# Tuning a nanobody against a putative transcriptional regulator

A lone tryptophan sits on a strand near the N-terminus of this target, a putative transcriptional regulator from Actinomycetota (the sequence may cover just one domain). That strand and a neighbouring helix rich in alanines and polar residues made up most of the binding site.

Target: MAKRMWTIRTGGDLGASVAEIRQLSGHTQAQLADEAAISRDYLAKLESGRSTKVLEHLLRLLRRMGATITVSFEEPDGTP

Starting nanobody: QVQLQESGGGLVQSGGSLRLSCAASRNLSRNLVVGWYRQAPGNQRELVASITYDGLTSYVDSVKGRFTISRDIAENTVYLQMNSLNPEDTAVYYCKGYDAYIDGSPHYWGKGTQVTVSS

The two are predicted to dock like this:
């Protein structure tokens, strides 16, 4: 299994990483939204970069302190 | 329809560097993710690195710190800078584009470029 990492700088980066991981795992937006008990439209907004002010501030503070924020995902073998 | 063309492959000694280019035939959409894949003989294709329009990058652990993906939006080109190459990096490298936000998005593949790292 390959471990893949994204370096997150903003809430937009977090949303985009969700979209990429969803595609890598073979989920549609509808399937993932249903599993998370949210609307498909709301998931689409999250993936496109909508975030709260609190999240943006926390990410900025961590980055200014020199922290590296990552999302990691173990890909299934054989993904084309 | 987007067409992708790789270049920059070749033969290099262990410890050397190469820069691969992936040129797109038209402006890349803001939704398109571009990734570099590689395939060694007898192996499945492996996603090595990806970049979004807004600059979010990803890497597989085996190349992190050695490879850097980047893009030039004005030139519609994505680059893979490969440093500290070793023989295990030998493979055909493919550029791929797809829209991460659309279910069932078509995947656009380049023809591939050979990278060979000698000991």
């Amino acid at each position: 299994m390959a471990k893949r990492m994204w370096t997150i700088r903003t809430g937009g980066d977090l949303g985009a990483s969700v979209a990429e991981i969803r595609q890598l795992s073979g989920h549609t937006q509808a399937q993932l939204a249903d599993e998370a008990a949210i609307s498909r439209d709301y998931l689409a907004k999250l993936e496109s970069g909508r975030s709260t002010k609190v999240l943006e501030h926390l990410l900025r503070l961590l980055r200014r302190m020199g922290a590296t924020i990552t999302v990691s995902f173990e890909e299934p073998d054989g993904t084309p | 329809q987007v067409q992708l063309q790789e270049s920059g492959g070749g033969l290099v000694q262990s410890g050397g560097s190469l820069r691969l280019s992936c040129a797109a035939s038209r402006n890349l959409s803001r939704n398109l993710v571009v990734g570099w894949y590689r395939q060694a003989p007898g192996n499945q294709r492996e996603l090595v690195a990806s970049i979004t329009y807004d600059g979010l990058t990803s890497y597989v652990d085996s190349v992190k710190g050695r490879f850097t993906i980047s893009r030039d939006i004005a030139e519609n080109t994505v680059y893979l800078q490969m440093n500290s190459l070793n023989p295990e990096d030998t493979a055909v490298y493919y550029c791929k584009g797809y829209d991460a936000y659309i279910d069932g998005s078509p995947h656009y593949w380049g023809k591939g470029t050979q990278v060979t790292v000698s000991s």

All structures and outcomes here were computed, with each change judged from a predicted interface and nothing measured. Numbering runs sequentially along each chain and follows no antibody scheme.

In the starting model, the nanobody's CDR2 and adjoining framework lay along the target strand around K3, R4, M5 and W6, while CDR3 met the target's A19, R22 and Q23. A script chose the substitutions, all in the nanobody. Each candidate was built on the running best and compared with it, and its changes were carried forward only if it took that place.

## Y98→R

Y98→R, in CDR3, was predicted to bind much worse. The tyrosine had rested against Q23 on the target helix, and the arginine variant could not be placed reliably. Trading a flat ring for a flexible cation may have removed a useful packing surface.

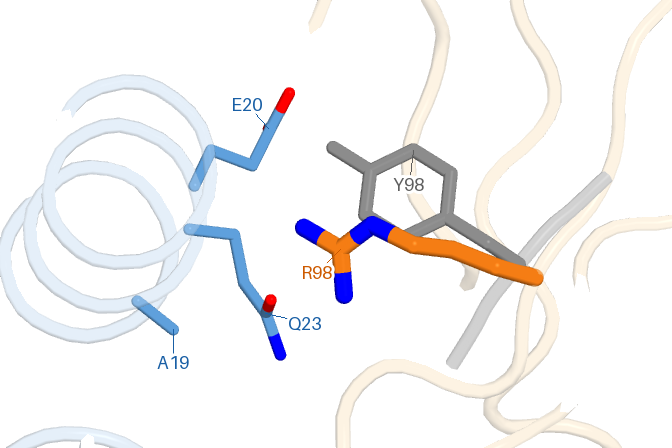
Y98→R overlaid on the earlier pose near target A19, E20 and Q23, with the old side chain gray, the new one orange and target residues blue. Only one of the repeated predictions is pictured each time, with dashes for its possible hydrogen bonds; the text goes by what most predictions agree on, which may be fewer bonds.

## V33→Y + S50→D

Predicted affinity fell sharply with V33→Y + S50→D. Both positions had faced target E20, with V33 in CDR1 touching it and S50 in CDR2 hydrogen bonding to it. No dependable binding mode emerged. Aspartate could repel the glutamate and tyrosine could crowd it, but the two effects cannot be separated here.

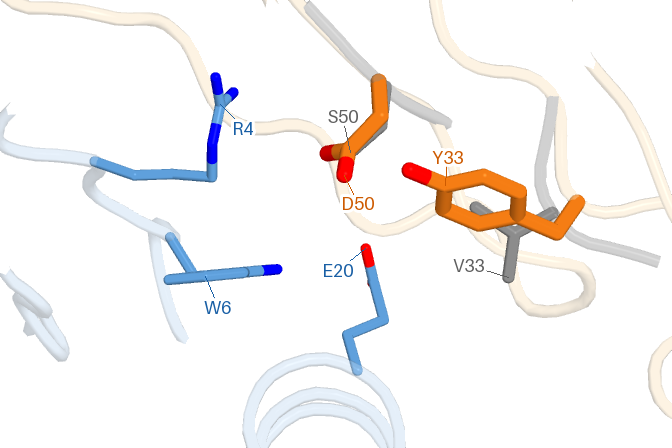
V33→Y + S50→D overlaid on the earlier pose, with target R4, W6 and E20.

## S50→D + Y59→L

With S50→D + Y59→L, both in CDR2, the modelled interface deteriorated. S50 had bonded to target E20 and the backbone of Y59 to that of target M5, whereas the variant's pose was uncertain. Leucine can make the same backbone bond in principle, so acid facing acid is a tempting explanation, though either substitution could have been responsible.

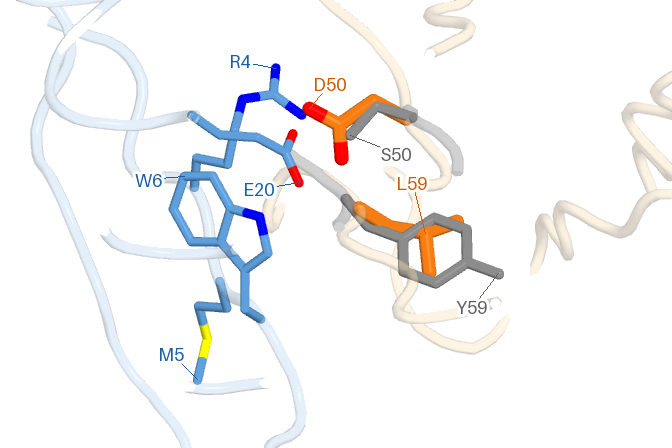
S50→D + Y59→L laid onto the earlier pose beside target R4, M5, W6 and E20.

## L32→F

L32→F, in CDR1, was predicted to be damaging. The leucine had no consistent contact with the target, yet the variant lacked a trustworthy pose. The contacts do not explain this, although a bulkier ring might have disturbed the nanobody's own loops.

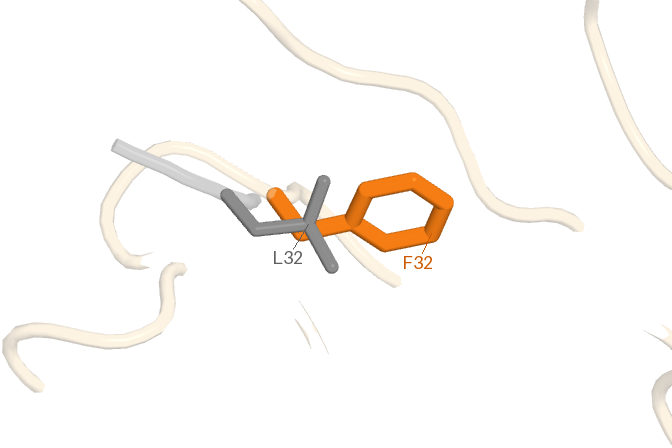
L32→F, with no target residue close enough to be drawn.

## Y101→K

Predicted affinity decreased with Y101→K. This CDR3 tyrosine had lain against target A19 and E47, and with lysine the complex was not modelled convincingly. A positive charge near E47 looks attractive on paper, but the ring's broad surface was probably worth more.

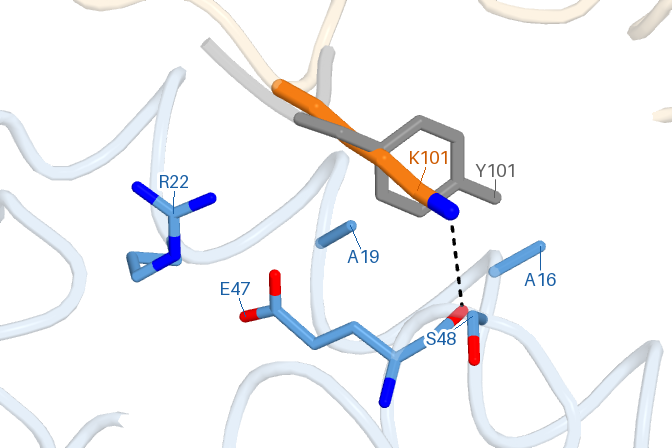
Y101→K among target A16, A19, R22, E47 and S48.

## S58→M + G104→D

S58→M + G104→D was predicted to bind better and became the running best. In CDR2, S58 had hydrogen bonded to target R4 and touched both R4 and W6. Methionine gave up the bond but stayed against both residues, and its long nonpolar side chain plausibly suited the indole and the arginine's aliphatic stem.

Next door, the nanobody's T57 gained a backbone-to-backbone hydrogen bond with target T7, while framework L47 lost its backbone bond to target R4. Position 104 in CDR3 made no lasting target contact as either residue. This candidate alone could not apportion the credit.

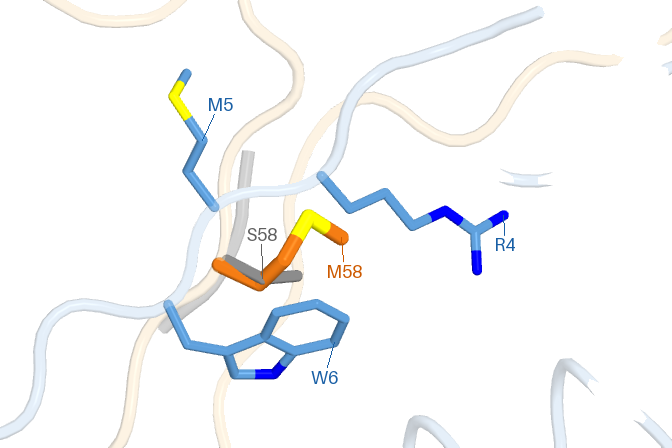
The S58→M substitution beside target R4, M5 and W6.

## D103→R

The modelled interface deteriorated severely with D103→R. The CDR3 aspartate had formed a salt bridge with target R22 and touched T28, and the arginine variant had no well-defined pose. Reversing the charge presumably turned attraction to R22 into repulsion.

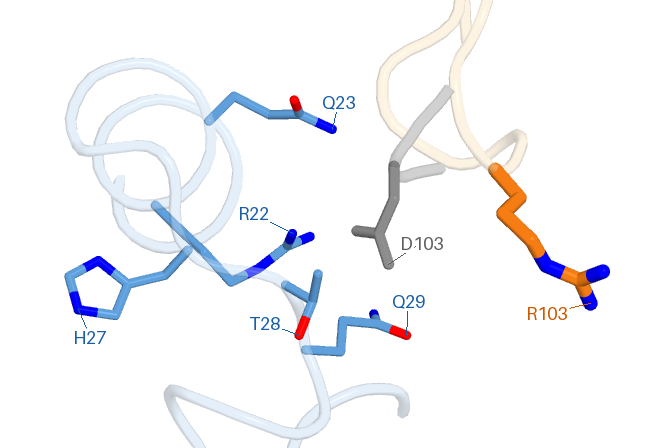
D103→R overlaid on the earlier pose, with target R22, Q23, H27, T28 and Q29.

## M58→G + H107→N

A large drop in predicted affinity followed M58→G + H107→N. M58 had covered target R4 and W6, while H107 in CDR3 had no stable contact, and the variant could not be positioned with confidence. Losing the methionine side chain was the likelier cause, although H107→N may have contributed.

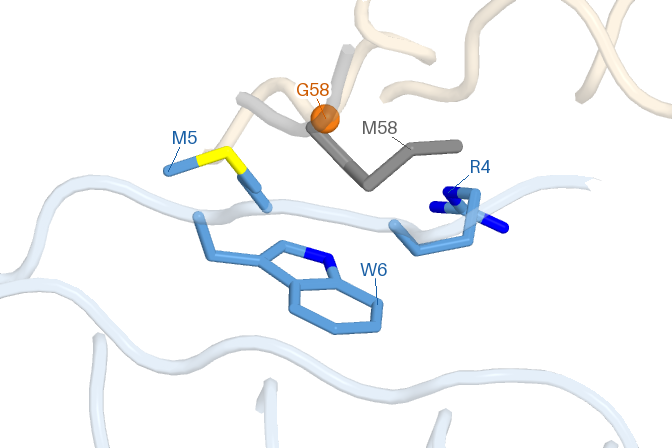
The M58→G substitution next to target R4, M5 and W6.

## Y101→M + I102→G

Y101→M + I102→G was predicted to be highly damaging. In CDR3, Y101 had contacted target A19 and E47, and the backbone of I102 had bonded to target Q23. The variant's placement was unreliable. Methionine lacks the ring and glycine may have loosened the loop, but their shares of the loss are unknown.

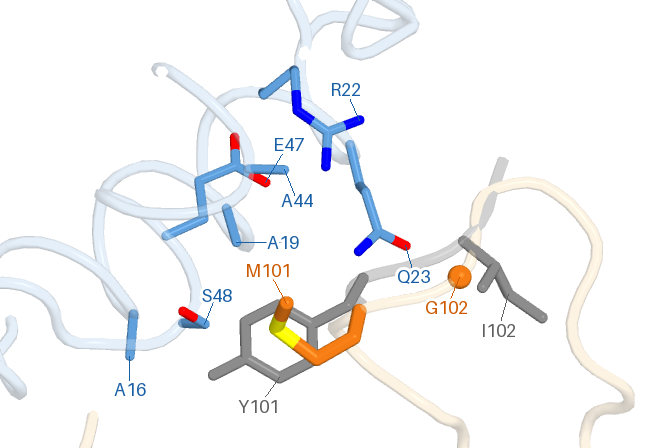
Y101→M + I102→G near target A19, R22, Q23 and E47.

## M58→S

The reversion M58→S was predicted to bind worse. Serine recovered its hydrogen bond to target R4 and still touched R4 and W6, and the nanobody's S50 picked up a bond to R4 too. Because D104 stayed in place, this comparison isolated the methionine's benefit. Nonpolar coverage here seemed to matter more than extra hydrogen bonds, which must compete with water.

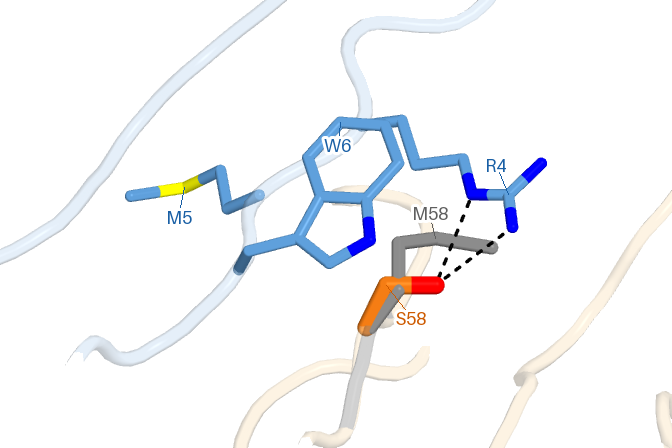
M58→S alongside target R4, M5 and W6.

## Y59→W

Predicted affinity fell steeply with Y59→W in CDR2. Tryptophan preserved the backbone pairing with target M5 and added packing against that residue, so the contacts offer no explanation. The larger ring may have fitted poorly within the nanobody.

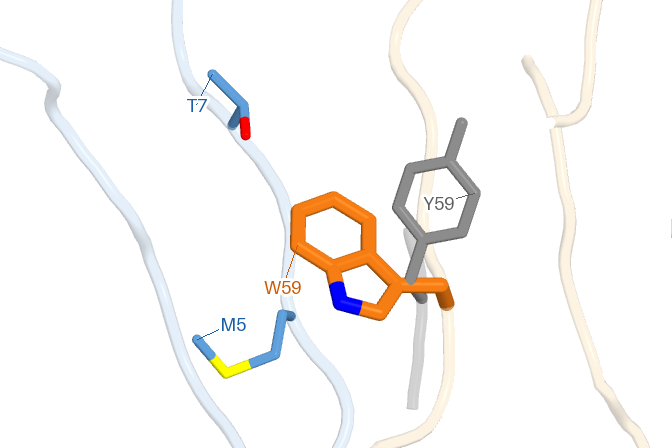
Y59→W with target M5 and T7.

## D99→E

Predicted affinity rose with D99→E, which was carried forward as the new running best. Both acids at this CDR3 position only grazed target Q23. The differences appeared along the target strand, where the nanobody's L47 regained its backbone bond to R4, M58 reached M5 and V60 settled against R4. The longer side chain may have subtly altered how the nanobody sat, but no direct contact accounted for the gain.

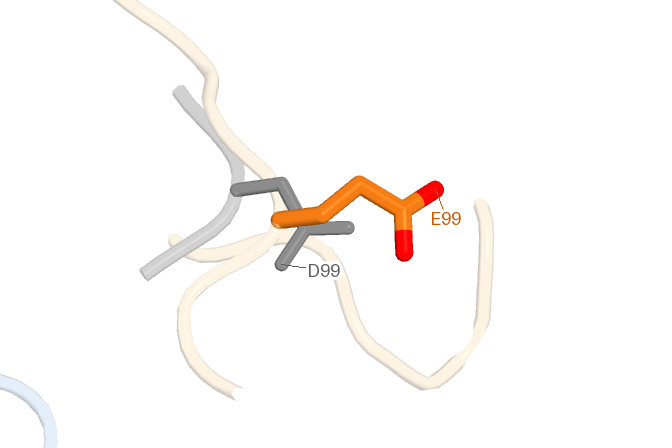
D99→E, with no target residue near enough to be shown.

## Y59→V

Y59→V was predicted to bind far worse. The backbone pairing with target M5 survived, but the nanobody's L47 and V60 lost their respective bond and packing with target R4, and its A100 lost a backbone bond to target R22. With both a larger and a smaller replacement faring badly, tyrosine may have been the right size to support this face of the nanobody.

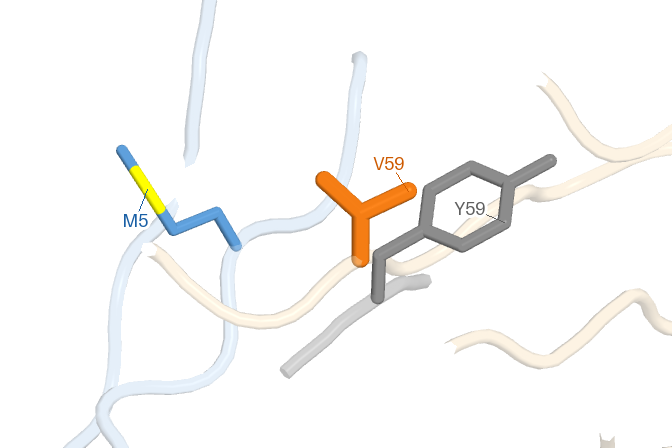
Y59→V beside target M5.

## T52→F

With T52→F in CDR2, predicted affinity decreased greatly. Threonine had only brushed target A16 and E20, and the phenylalanine variant gave no credible pose. A light contact need not mean spare room, and the ring was probably too large for the gap beside the helix.

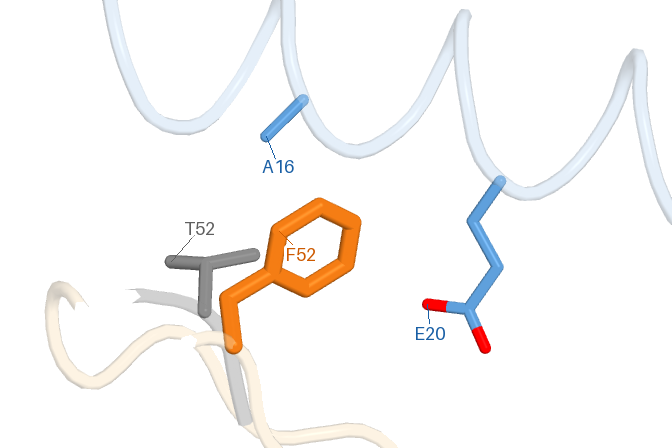
T52→F facing target A16 and E20.

## S50→A

S50→A made the modelled interface deteriorate drastically. The serine hydroxyl had bonded to target E20, and without it the pose became uncertain. Alanine adds neither bulk nor charge, so this pointed to the hydrogen bond itself. That reading also fits the earlier aspartate variants, since an ionised aspartate cannot donate such a bond.

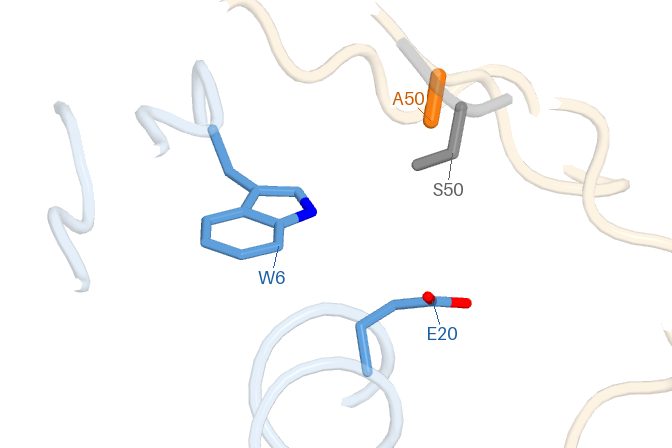
S50→A near target W6 and E20.

## A100→L

A100→L, in CDR3, was predicted to be advantageous and took over as the running best. Alanine had made backbone hydrogen bonds to target R22 and Q23. Leucine kept the bond to Q23, dropped the one to R22, and nestled against target A16, A19 and E20. The nanobody's D103 also stopped packing against target Q29.

Alanines on a helix leave a shallow nonpolar patch that a branched side chain can cover. Burying it apparently outweighed the lost contacts.

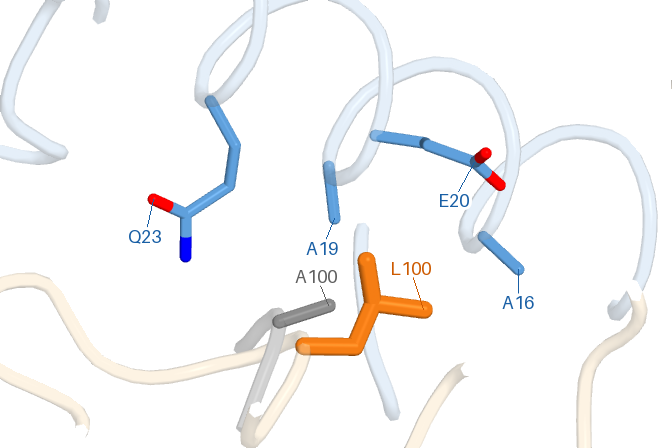
A100→L against target A16, A19, E20 and Q23.

## M58→G

On its own, M58→G caused a large fall in predicted affinity. Methionine had spanned target R4, M5 and W6, whereas glycine hardly reached M5 and W6. The nanobody also lost the L47 bond to target R4, the T57 pairing with T7 and the V60 contact with R4. The methionine thus appeared to steady the neighbouring contacts, consistent with serine also doing worse here.

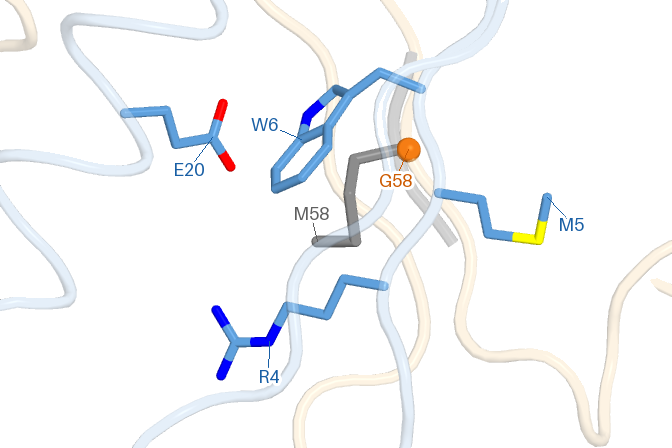
M58→G with target R4, M5, W6 and E20.

## D103→F

D103→F was predicted to be severely damaging. Phenylalanine leaned on target H27 and T28 but gave up the salt bridge with R22 and the hydrogen bond to the Q29 backbone. The nanobody's Y101 gained a bond to the backbone of target E47, while L47 lost its contacts with target R4 and L24, and M58 lost target M5. Together with the arginine variant, this suggested that the carboxylate was what mattered.

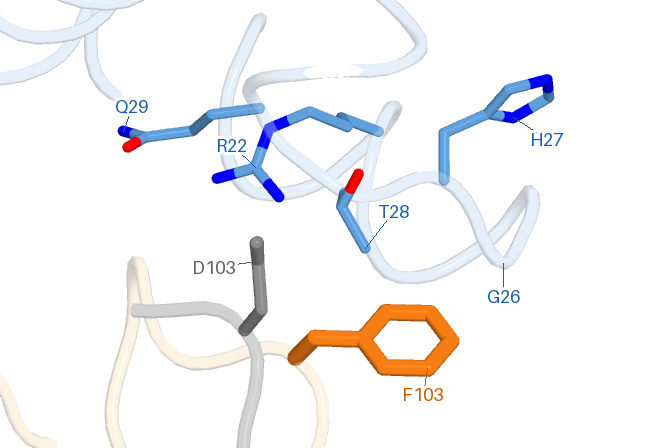
D103→F among target R22, H27, T28 and Q29.

## L56→F

The nanobody was predicted to bind much worse with L56→F in CDR2. Leucine had sat between W6 on the target strand and D13, A16 and S17 on the helix. Phenylalanine kept those neighbours and reached target I8 as well, but the nanobody's L47 lost its contacts with target R4 and L24, and D54 lost its backbone bond to target R9. The ring may have overfilled the groove and nudged the partners apart.

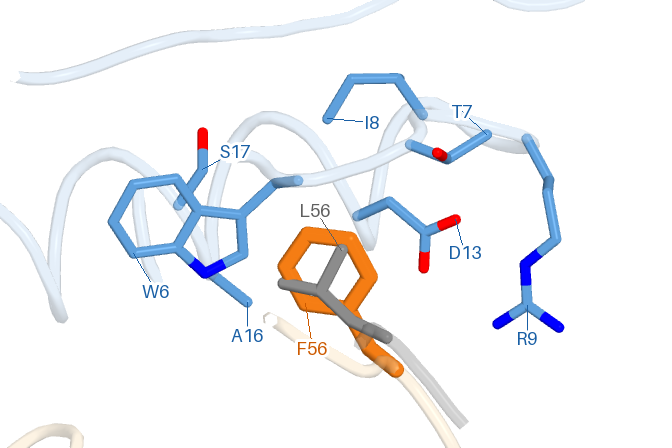
L56→F surrounded by target W6, I8, D13, A16 and S17.

## The final design

The best design overall carried S58→M + D99→E + A100→L + G104→D. It was predicted to bind far better than the start, with a confidently modelled interface.

Final nanobody: QVQLQESGGGLVQSGGSLRLSCAASRNLSRNLVVGWYRQAPGNQRELVASITYDGLTMYVDSVKGRFTISRDIAENTVYLQMNSLNPEDTAVYYCKGYELYIDDSPHYWGKGTQVTVSS

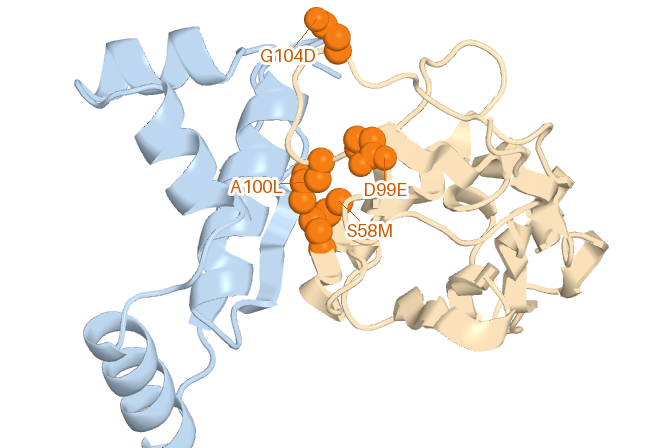
The final complex, with the target pale blue, the nanobody pale orange and side chains that differ from the start shown as orange spheres.

## What this target wants from a binder

Along the target strand, the predictions favor backbone pairing supported by well-fitted side chains. The nanobody's T57, Y59 and D61 paired with target T7, M5 and K3, and the backbones of L47 and D54 bonded to target R4 and R9. Position 58 did best as a long nonpolar methionine over target R4, M5 and W6, position 56 as a leucine between strand and helix, and position 59 as tyrosine.

At the helix, they favor a small hydroxyl at nanobody position 50 for target E20, an acid at 103 for target R22, and a leucine at 100 to cover target A16 and A19. The tyrosines are worth keeping at 98, against target Q23, and at 101, against target A19 and E47. Glutamate at 99 was preferred for unclear reasons, while the value of D104 was never isolated.

The predictions argue against larger aromatics at 32, 52, 56 and 59, positive charges at 98, 101 and 103, shrinking 58 or 59, and removing the hydroxyl at 50 or the carboxylate at 103. An added contact was a poor guide on its own, so check whether the existing interactions along the strand and helix survive it.